Student: The target is a cupin type-2 domain-containing protein. What site does the binder use?

Target sequence: MSDTTVMKVSSGRSPTGQMGQKYLASGIQVSMRLWEREPPGDAKQPTARDYETVGFVIAGRAELLIEGQMVRLEPGDSWTVPKGASHAYKIIEPFTAVEATSPPAGVHGRDETGATPSGKT

Starting minibinder, 88 residues: SNNEKEIARLEAEKDAIERRMIDIAMKALFIMAAYGQKAREMIKNGASKKELRALNREMQRETAPYFERNAKLLKKLKRVEAKIAALS

This is the structural model for those sequences.
């Protein structure tokens, strides 16, 4: 059974901390992706990936359907998709967000959450 | 027209704010992804739920300053967007 924990973090106050690069700079493999003004569209069929995704919303709105839950994504929100979690995105307003994946998502040229829900037109 | 020039200036300001937010988010997400990898290794080694929650709180402490900076930039971005809307 895969880990299906979904996390969403809104903006918040916190003590000063160290940069993660200093803590884990060596030995970490991460891919970064940019969603840039992804157009509104219907959710695609849920998919599951062999990597974990974390993301942060810059602009727009999306709905993340994950393991039967609906999570709204708005500017300033962060989210996670655990490895193996069934999920799909529905873009509501042109959506700009940054994603990181671990292990790297794009090594094999497979579909990536950062590339879209690919709107078929 | 004067509106067209001002809209263009405001659009450039919007783009600059978004680029700053992207750069800041990339740093925070790099940290979060590294903590995610550590969590997976800890799970493989039998870590308790209490230990995993403590790791998550540490991650939140480390990333909070970045999200706080982006929260301030988001407020500025919304003001710029409102000005564009008022002129459009």

Tutor: A largely hydrophobic face of the target's beta strands, including V30, V54, F56, I58 and V98. The binder lays helix 1 across it, with support from helix 2. Every structure here is computed, and every effect on binding is a judgement from a predicted interface rather than a measurement. Each round edits the best design so far, the incumbent.

Student: Round 1 makes L29->W, M32->L and Y35->W in helix 1. What happens?

Tutor: Binder L29 sits against target V54, G55, F56, V98 and E99, binder M32 touches target V54, and Y35 has no regular partner. Predicted affinity decreases sharply. No reliable pose emerges; tryptophan may overfill the leucine's space, though the edits can't be separated.

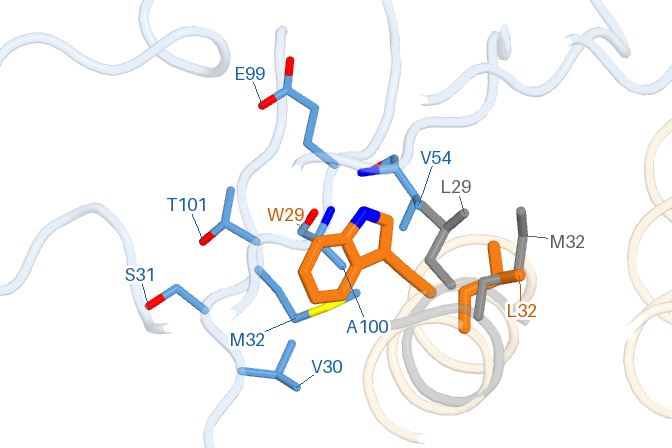
L29->W and M32->L overlaid on the earlier pose near target V30, V54 and A100, with old side chains gray, new ones orange and target residues blue. Throughout, dashed lines are the polar contacts of just the one model drawn; some don't hold up in repeat predictions, and the text doesn't count them.

Student: What about F30->N in round 2?

Tutor: F30, in helix 1, rests on target V30. The modelled interaction gets much weaker, and the binder's placement becomes uncertain. A small polar amide probably can't replace the ring's hydrophobic cover.

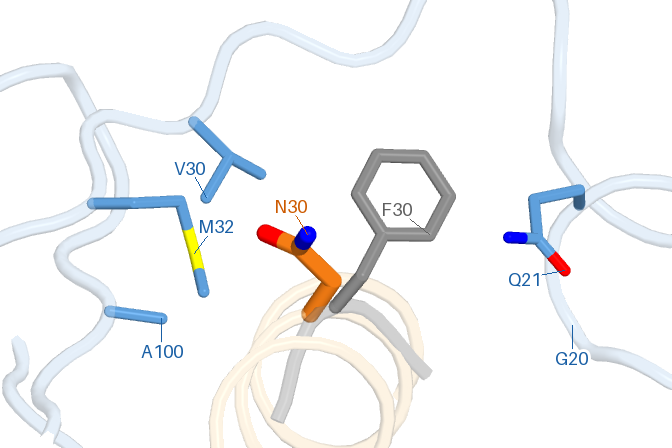
F30->N on the earlier pose, near target V30, M32 and A100.

Student: Round 3 combines M21->E, K38->L and E68->I.

Tutor: In helix 1, M21 touches target I58 and K38 has no lasting contact; E68 in helix 2 grazes target R13 and S14. This comes out far behind in the prediction, without a dependable pose. A charge beside hydrophobic I58 is one possible cause.

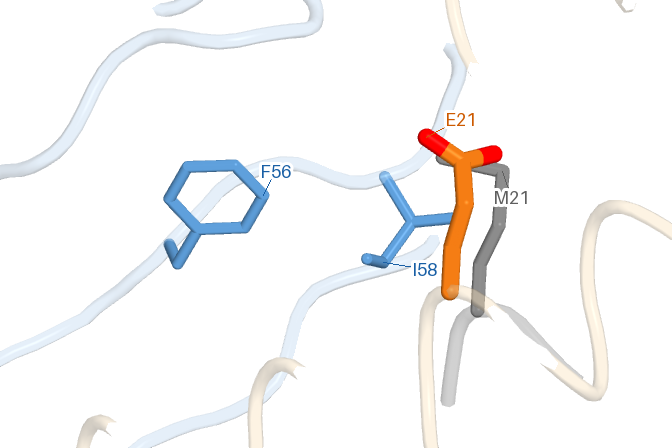
M21->E beside target F56 and I58.

Student: And round 4, M32->I with N70->F?

Tutor: Binder M32 meets target V54, while N70 in helix 2 lies against target F56. Predicted affinity decreases greatly, and the binder finds no clear position. Either the branched isoleucine or the bulky ring might disturb the fit.

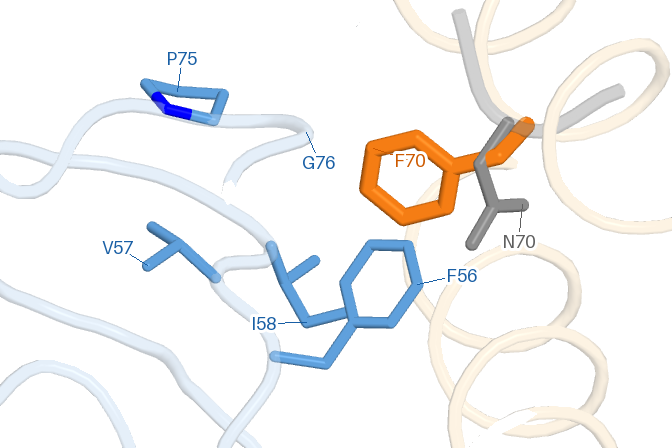
N70->F near target F56, I58 and P75.

Student: Round 5 brings K27->H, L29->M and E68->N.

Tutor: K27 in helix 1 has no consistent partner, L29 lies among target V54, F56 and V98, and E68 skims target R13 and S14. The modelled interaction gets far weaker. The pose is unresolved, but flexible methionine may fill the leucine's place less snugly.

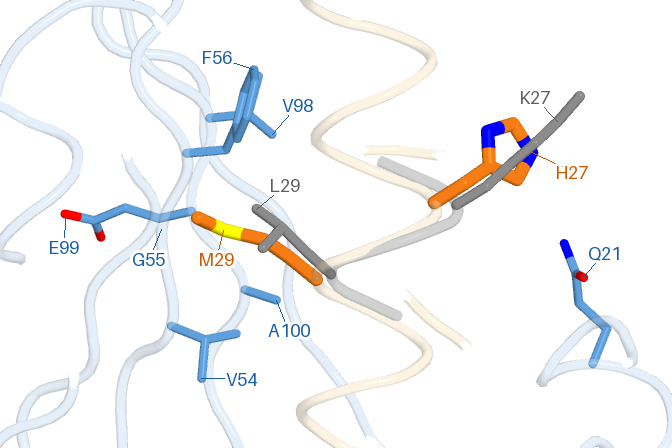
L29->M and K27->H on the earlier pose, with target Q21, V54, F56 and V98.

Student: What does A25->M do in round 6?

Tutor: A25, in helix 1, nestles against target F56 and V98. The variant falls well behind in the prediction, with no trustworthy pose. The helix probably lies too close to the sheet here for a long side chain.

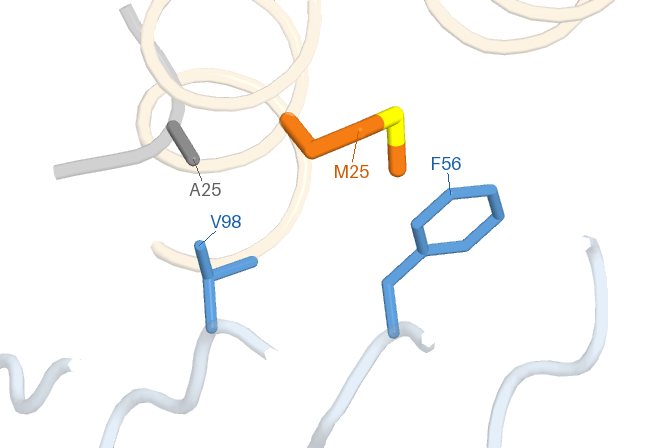
A25->M beside target F56 and V98.

Student: Round 7 pairs I31->L with A33->S.

Tutor: Both are in helix 1, where I31 makes no regular contact and A33 touches target V30. There is a large decrease in predicted affinity, and the arrangement is uncertain. Serine's hydroxyl may suit that nonpolar neighbour poorly, although I31->L could contribute.

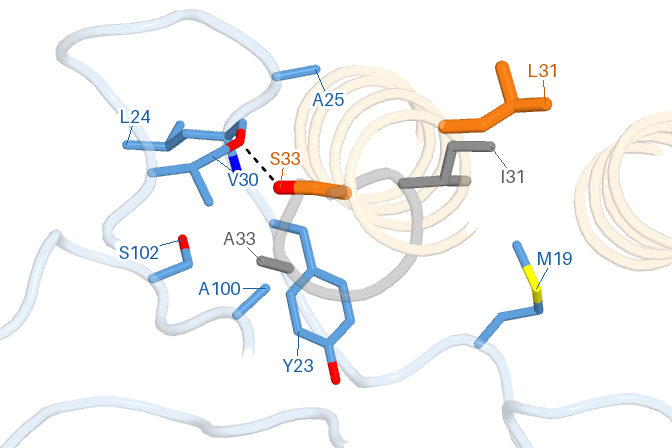
A33->S and I31->L near target Y23, V30 and A100.

Student: How does A34->L fare in round 8?

Tutor: Binder A34, in helix 1, has no stable target contact. The edit comes out ahead in the prediction and joins the incumbent. The pose shifts, yet the leucine gains no steady partner, so the contacts don't explain the improvement.

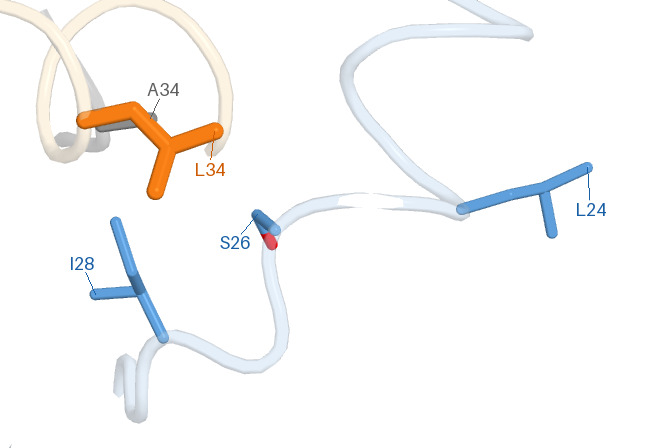
A34->L near target L24, S26 and I28.

Student: Round 9 applies F67->I to that design.

Tutor: F67, in helix 2, leans on target F56. The modelled interaction gets much weaker, leaving no convincing pose. Contact between the two aromatic rings likely matters, and isoleucine has neither the reach nor the flat face.

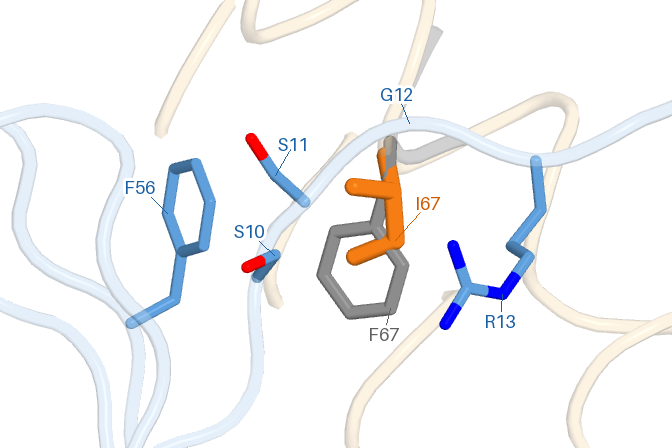
F67->I on the earlier pose, near target R13 and F56.

Student: Round 10 has M21->Y, Y66->R and F67->I.

Tutor: M21 contacts target I58, F67 contacts target F56, and Y66 in helix 2 has no fixed partner. Predicted affinity decreases steeply, with the placement in doubt. F67->I does comparable damage alone, so this says little about the other two.

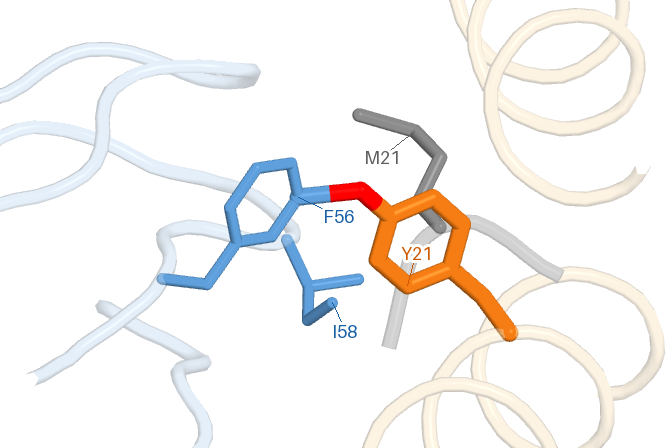
M21->Y beside target F56 and I58.

Student: What of L29->Y in round 11?

Tutor: L29 occupies the middle of the site, over target G55 and between V54, F56 and V98. Tyrosine comes out far behind in the prediction and yields no settled pose. Glycine's missing side chain plausibly leaves a hollow that fits leucine but not a long ring with a polar tip.

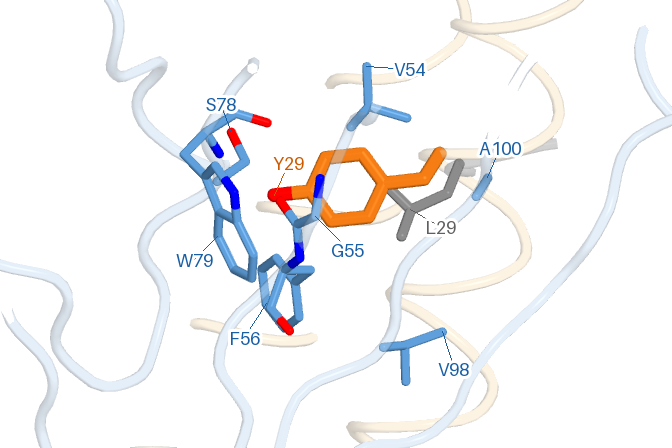
L29->Y on the earlier pose, among target V54, G55, F56 and V98.

Student: Round 12 makes L29->P and F67->L.

Tutor: Both original residues touch target F56, and L29 also covers the strands around target G55. The modelled interaction gets drastically weaker, and no new contacts can be trusted. Proline may kink helix 1, while leucine at 67 gives up the aromatic ring.

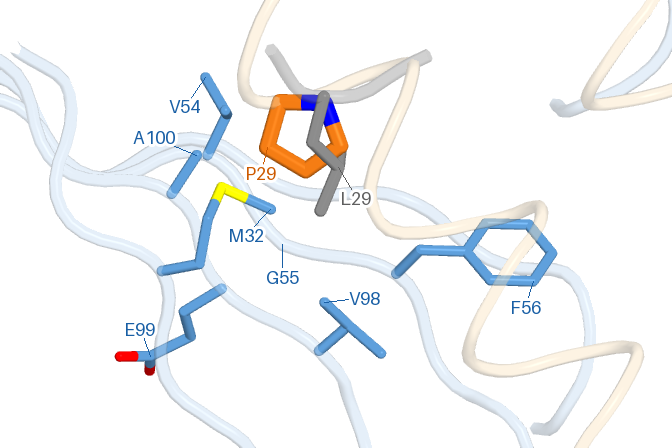
L29->P on the earlier pose, near target V54, G55, F56 and V98.

Student: And L29->M with E62->S in round 13?

Tutor: L29 holds that same central patch; E62 in helix 2 has no persistent contact. Predicted affinity decreases heavily, and the pose is unclear. Methionine at 29 now loses with different companions, which suggests that leucine's shape matters without proving it.

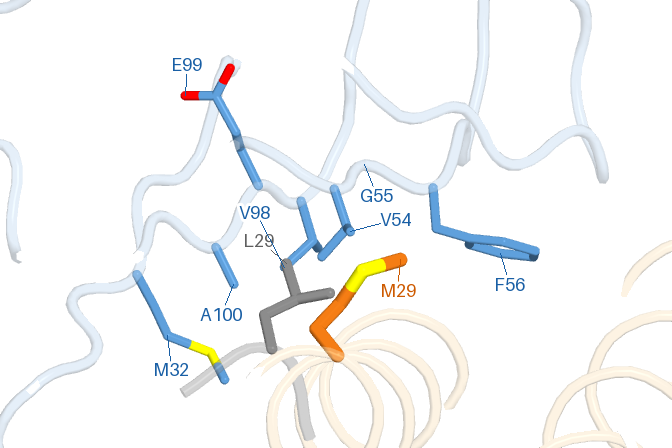
L29->M among target V54, F56, V98 and A100.

Student: Round 14 combines A25->L, L29->E and E62->R.

Tutor: A25 and L29 share target F56 and V98, while E62 lacks a regular partner. In the prediction this lands far behind, with no firm placement. Crowding at 25 and a buried charge at 29 are both plausible causes.

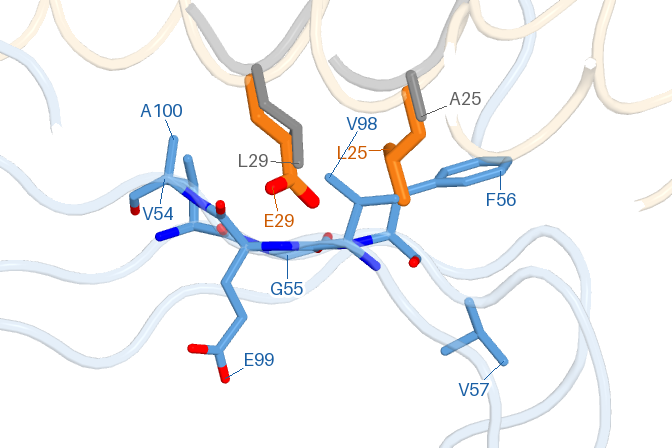
L29->E and A25->L on the earlier pose, facing target V54, F56 and V98.

Student: What about round 15, M21->I and F67->Y?

Tutor: M21 lies on target I58, and F67 on target F56. The modelled interaction gets far weaker, with no well-defined complex. Branching near the backbone at 21 or the extra hydroxyl at 67 may spoil a close fit.

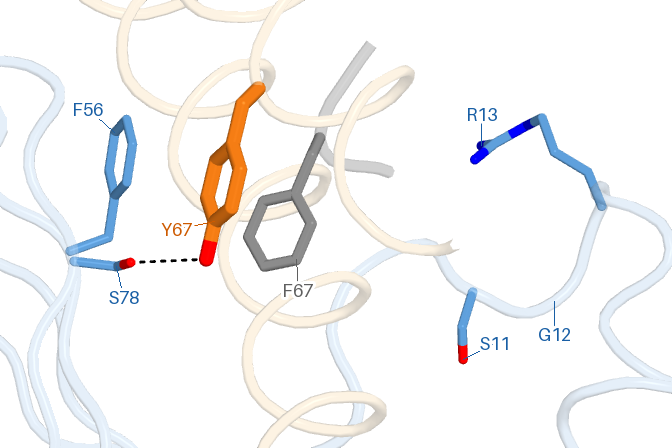
F67->Y near target R13, F56 and S78.

Student: Round 16 tries M21->Y alone.

Tutor: Again, the methionine's partner is target I58. Predicted affinity decreases by a wide margin, and the pose is unreliable. Glutamate and isoleucine here also appear in losing variants, so a flexible, unbranched hydrophobic chain may fit best, though only tyrosine is tested alone.

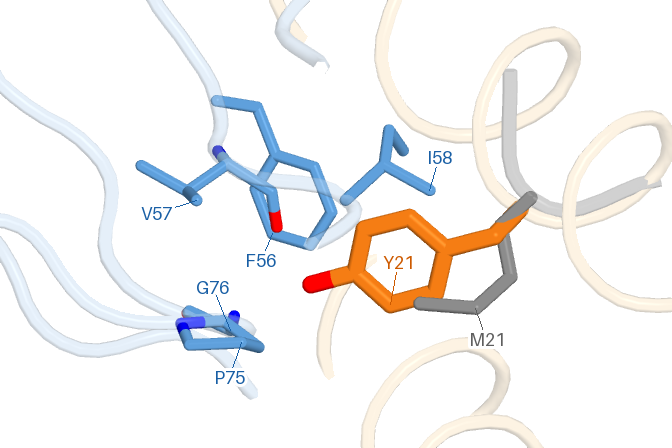
M21->Y on the earlier pose, near target F56, I58 and P75.

Student: Round 17 pairs E18->Q with A33->M.

Tutor: In helix 1, E18 touches target I58 and A33 touches target V30. The modelled interaction gets stronger, and both edits enter the incumbent. Q18 stays on I58, while M33 keeps V30 and also reaches target E52, V54, A100, T101 and S102. The binder shifts, and its Q37 and R40 lose hydrogen bonds to target S102. Methionine probably fills space that alanine leaves empty and serine couldn't fill, but removing the charge at 18 may also help.

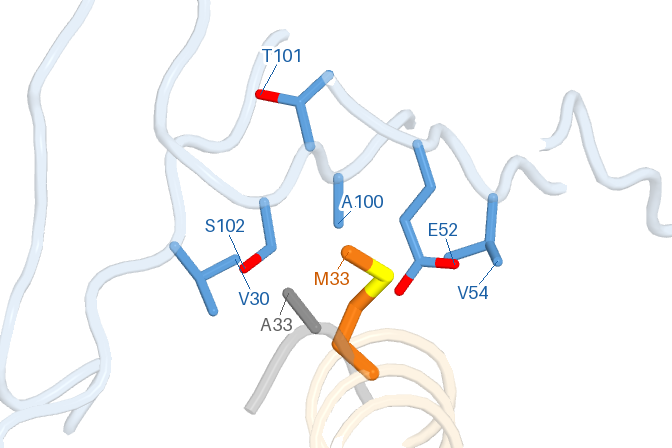
A33->M among target V30, E52, V54, A100, T101 and S102.

Student: Round 18 makes N3->H, Q37->A and L77->V.

Tutor: N3, in a loop, has no regular contact; Q37 in helix 1 rests on target I28; L77 in helix 2 brushes target I58. Predicted affinity increases, and all three are kept. The pose moves, with A37 against target Y23 and I28, while H3 and V77 have no steady partners. A smaller residue at 37 may let the helix settle closer, though no variant isolates it.

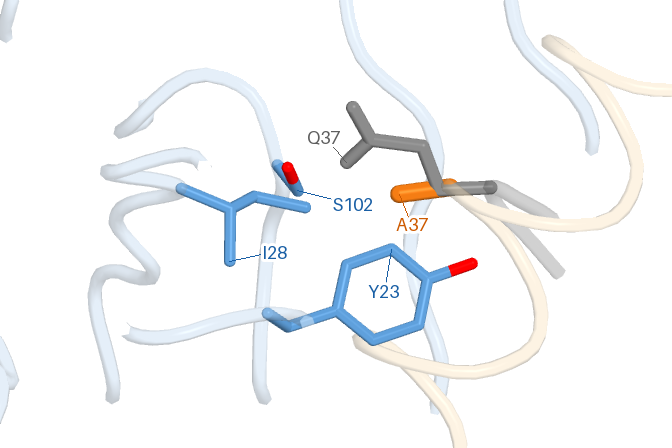
Q37->A near target Y23, I28 and S102.

Student: Which design is best overall?

Tutor: The incumbent after round 18, carrying N3->H, E18->Q, A33->M, A34->L, Q37->A and L77->V. It comes out far ahead of the start in the prediction, with a confidently modelled interface.

Final sequence: SNHEKEIARLEAEKDAIQRRMIDIAMKALFIMMLYGAKAREMIKNGASKKELRALNREMQRETAPYFERNAKLLKKVKRVEAKIAALS

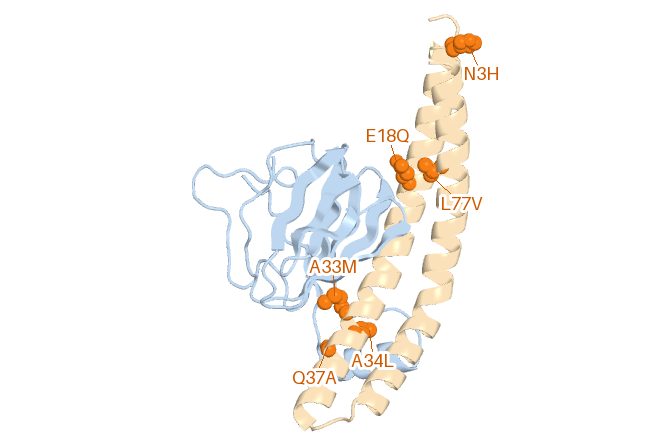
The whole final complex, with the target pale blue, the binder pale orange and side chains that differ from the start as orange spheres.

Student: So what does this target want from a binder?

Tutor: The predictions favor a hydrophobic helix closely matched to the sheet. That means small A25 against target F56 and V98, L29 over target G55, aromatic F30 on target V30 and M32, and F67 from helix 2 on target F56. Binder I22 and M26, never edited, extend that surface. Methionine remains preferred at 21, although it isn't among the final contacts.

Further along helix 1, they favor designs with long M33 reaching toward target A100, and with binder L34 and small A37 ending up against target Y23 and I28. Charges lie toward the ends of the interface, where binder R19 and R40 form modelled salt bridges with target E36 and E52, respectively.

They disfavor bulk at 25, tyrosine at 21 or 29, a small polar residue at 30, and losing the ring at 67. Combined edits also caution against charge or proline in the hydrophobic centre, and every variant that replaces L29 has much lower predicted affinity.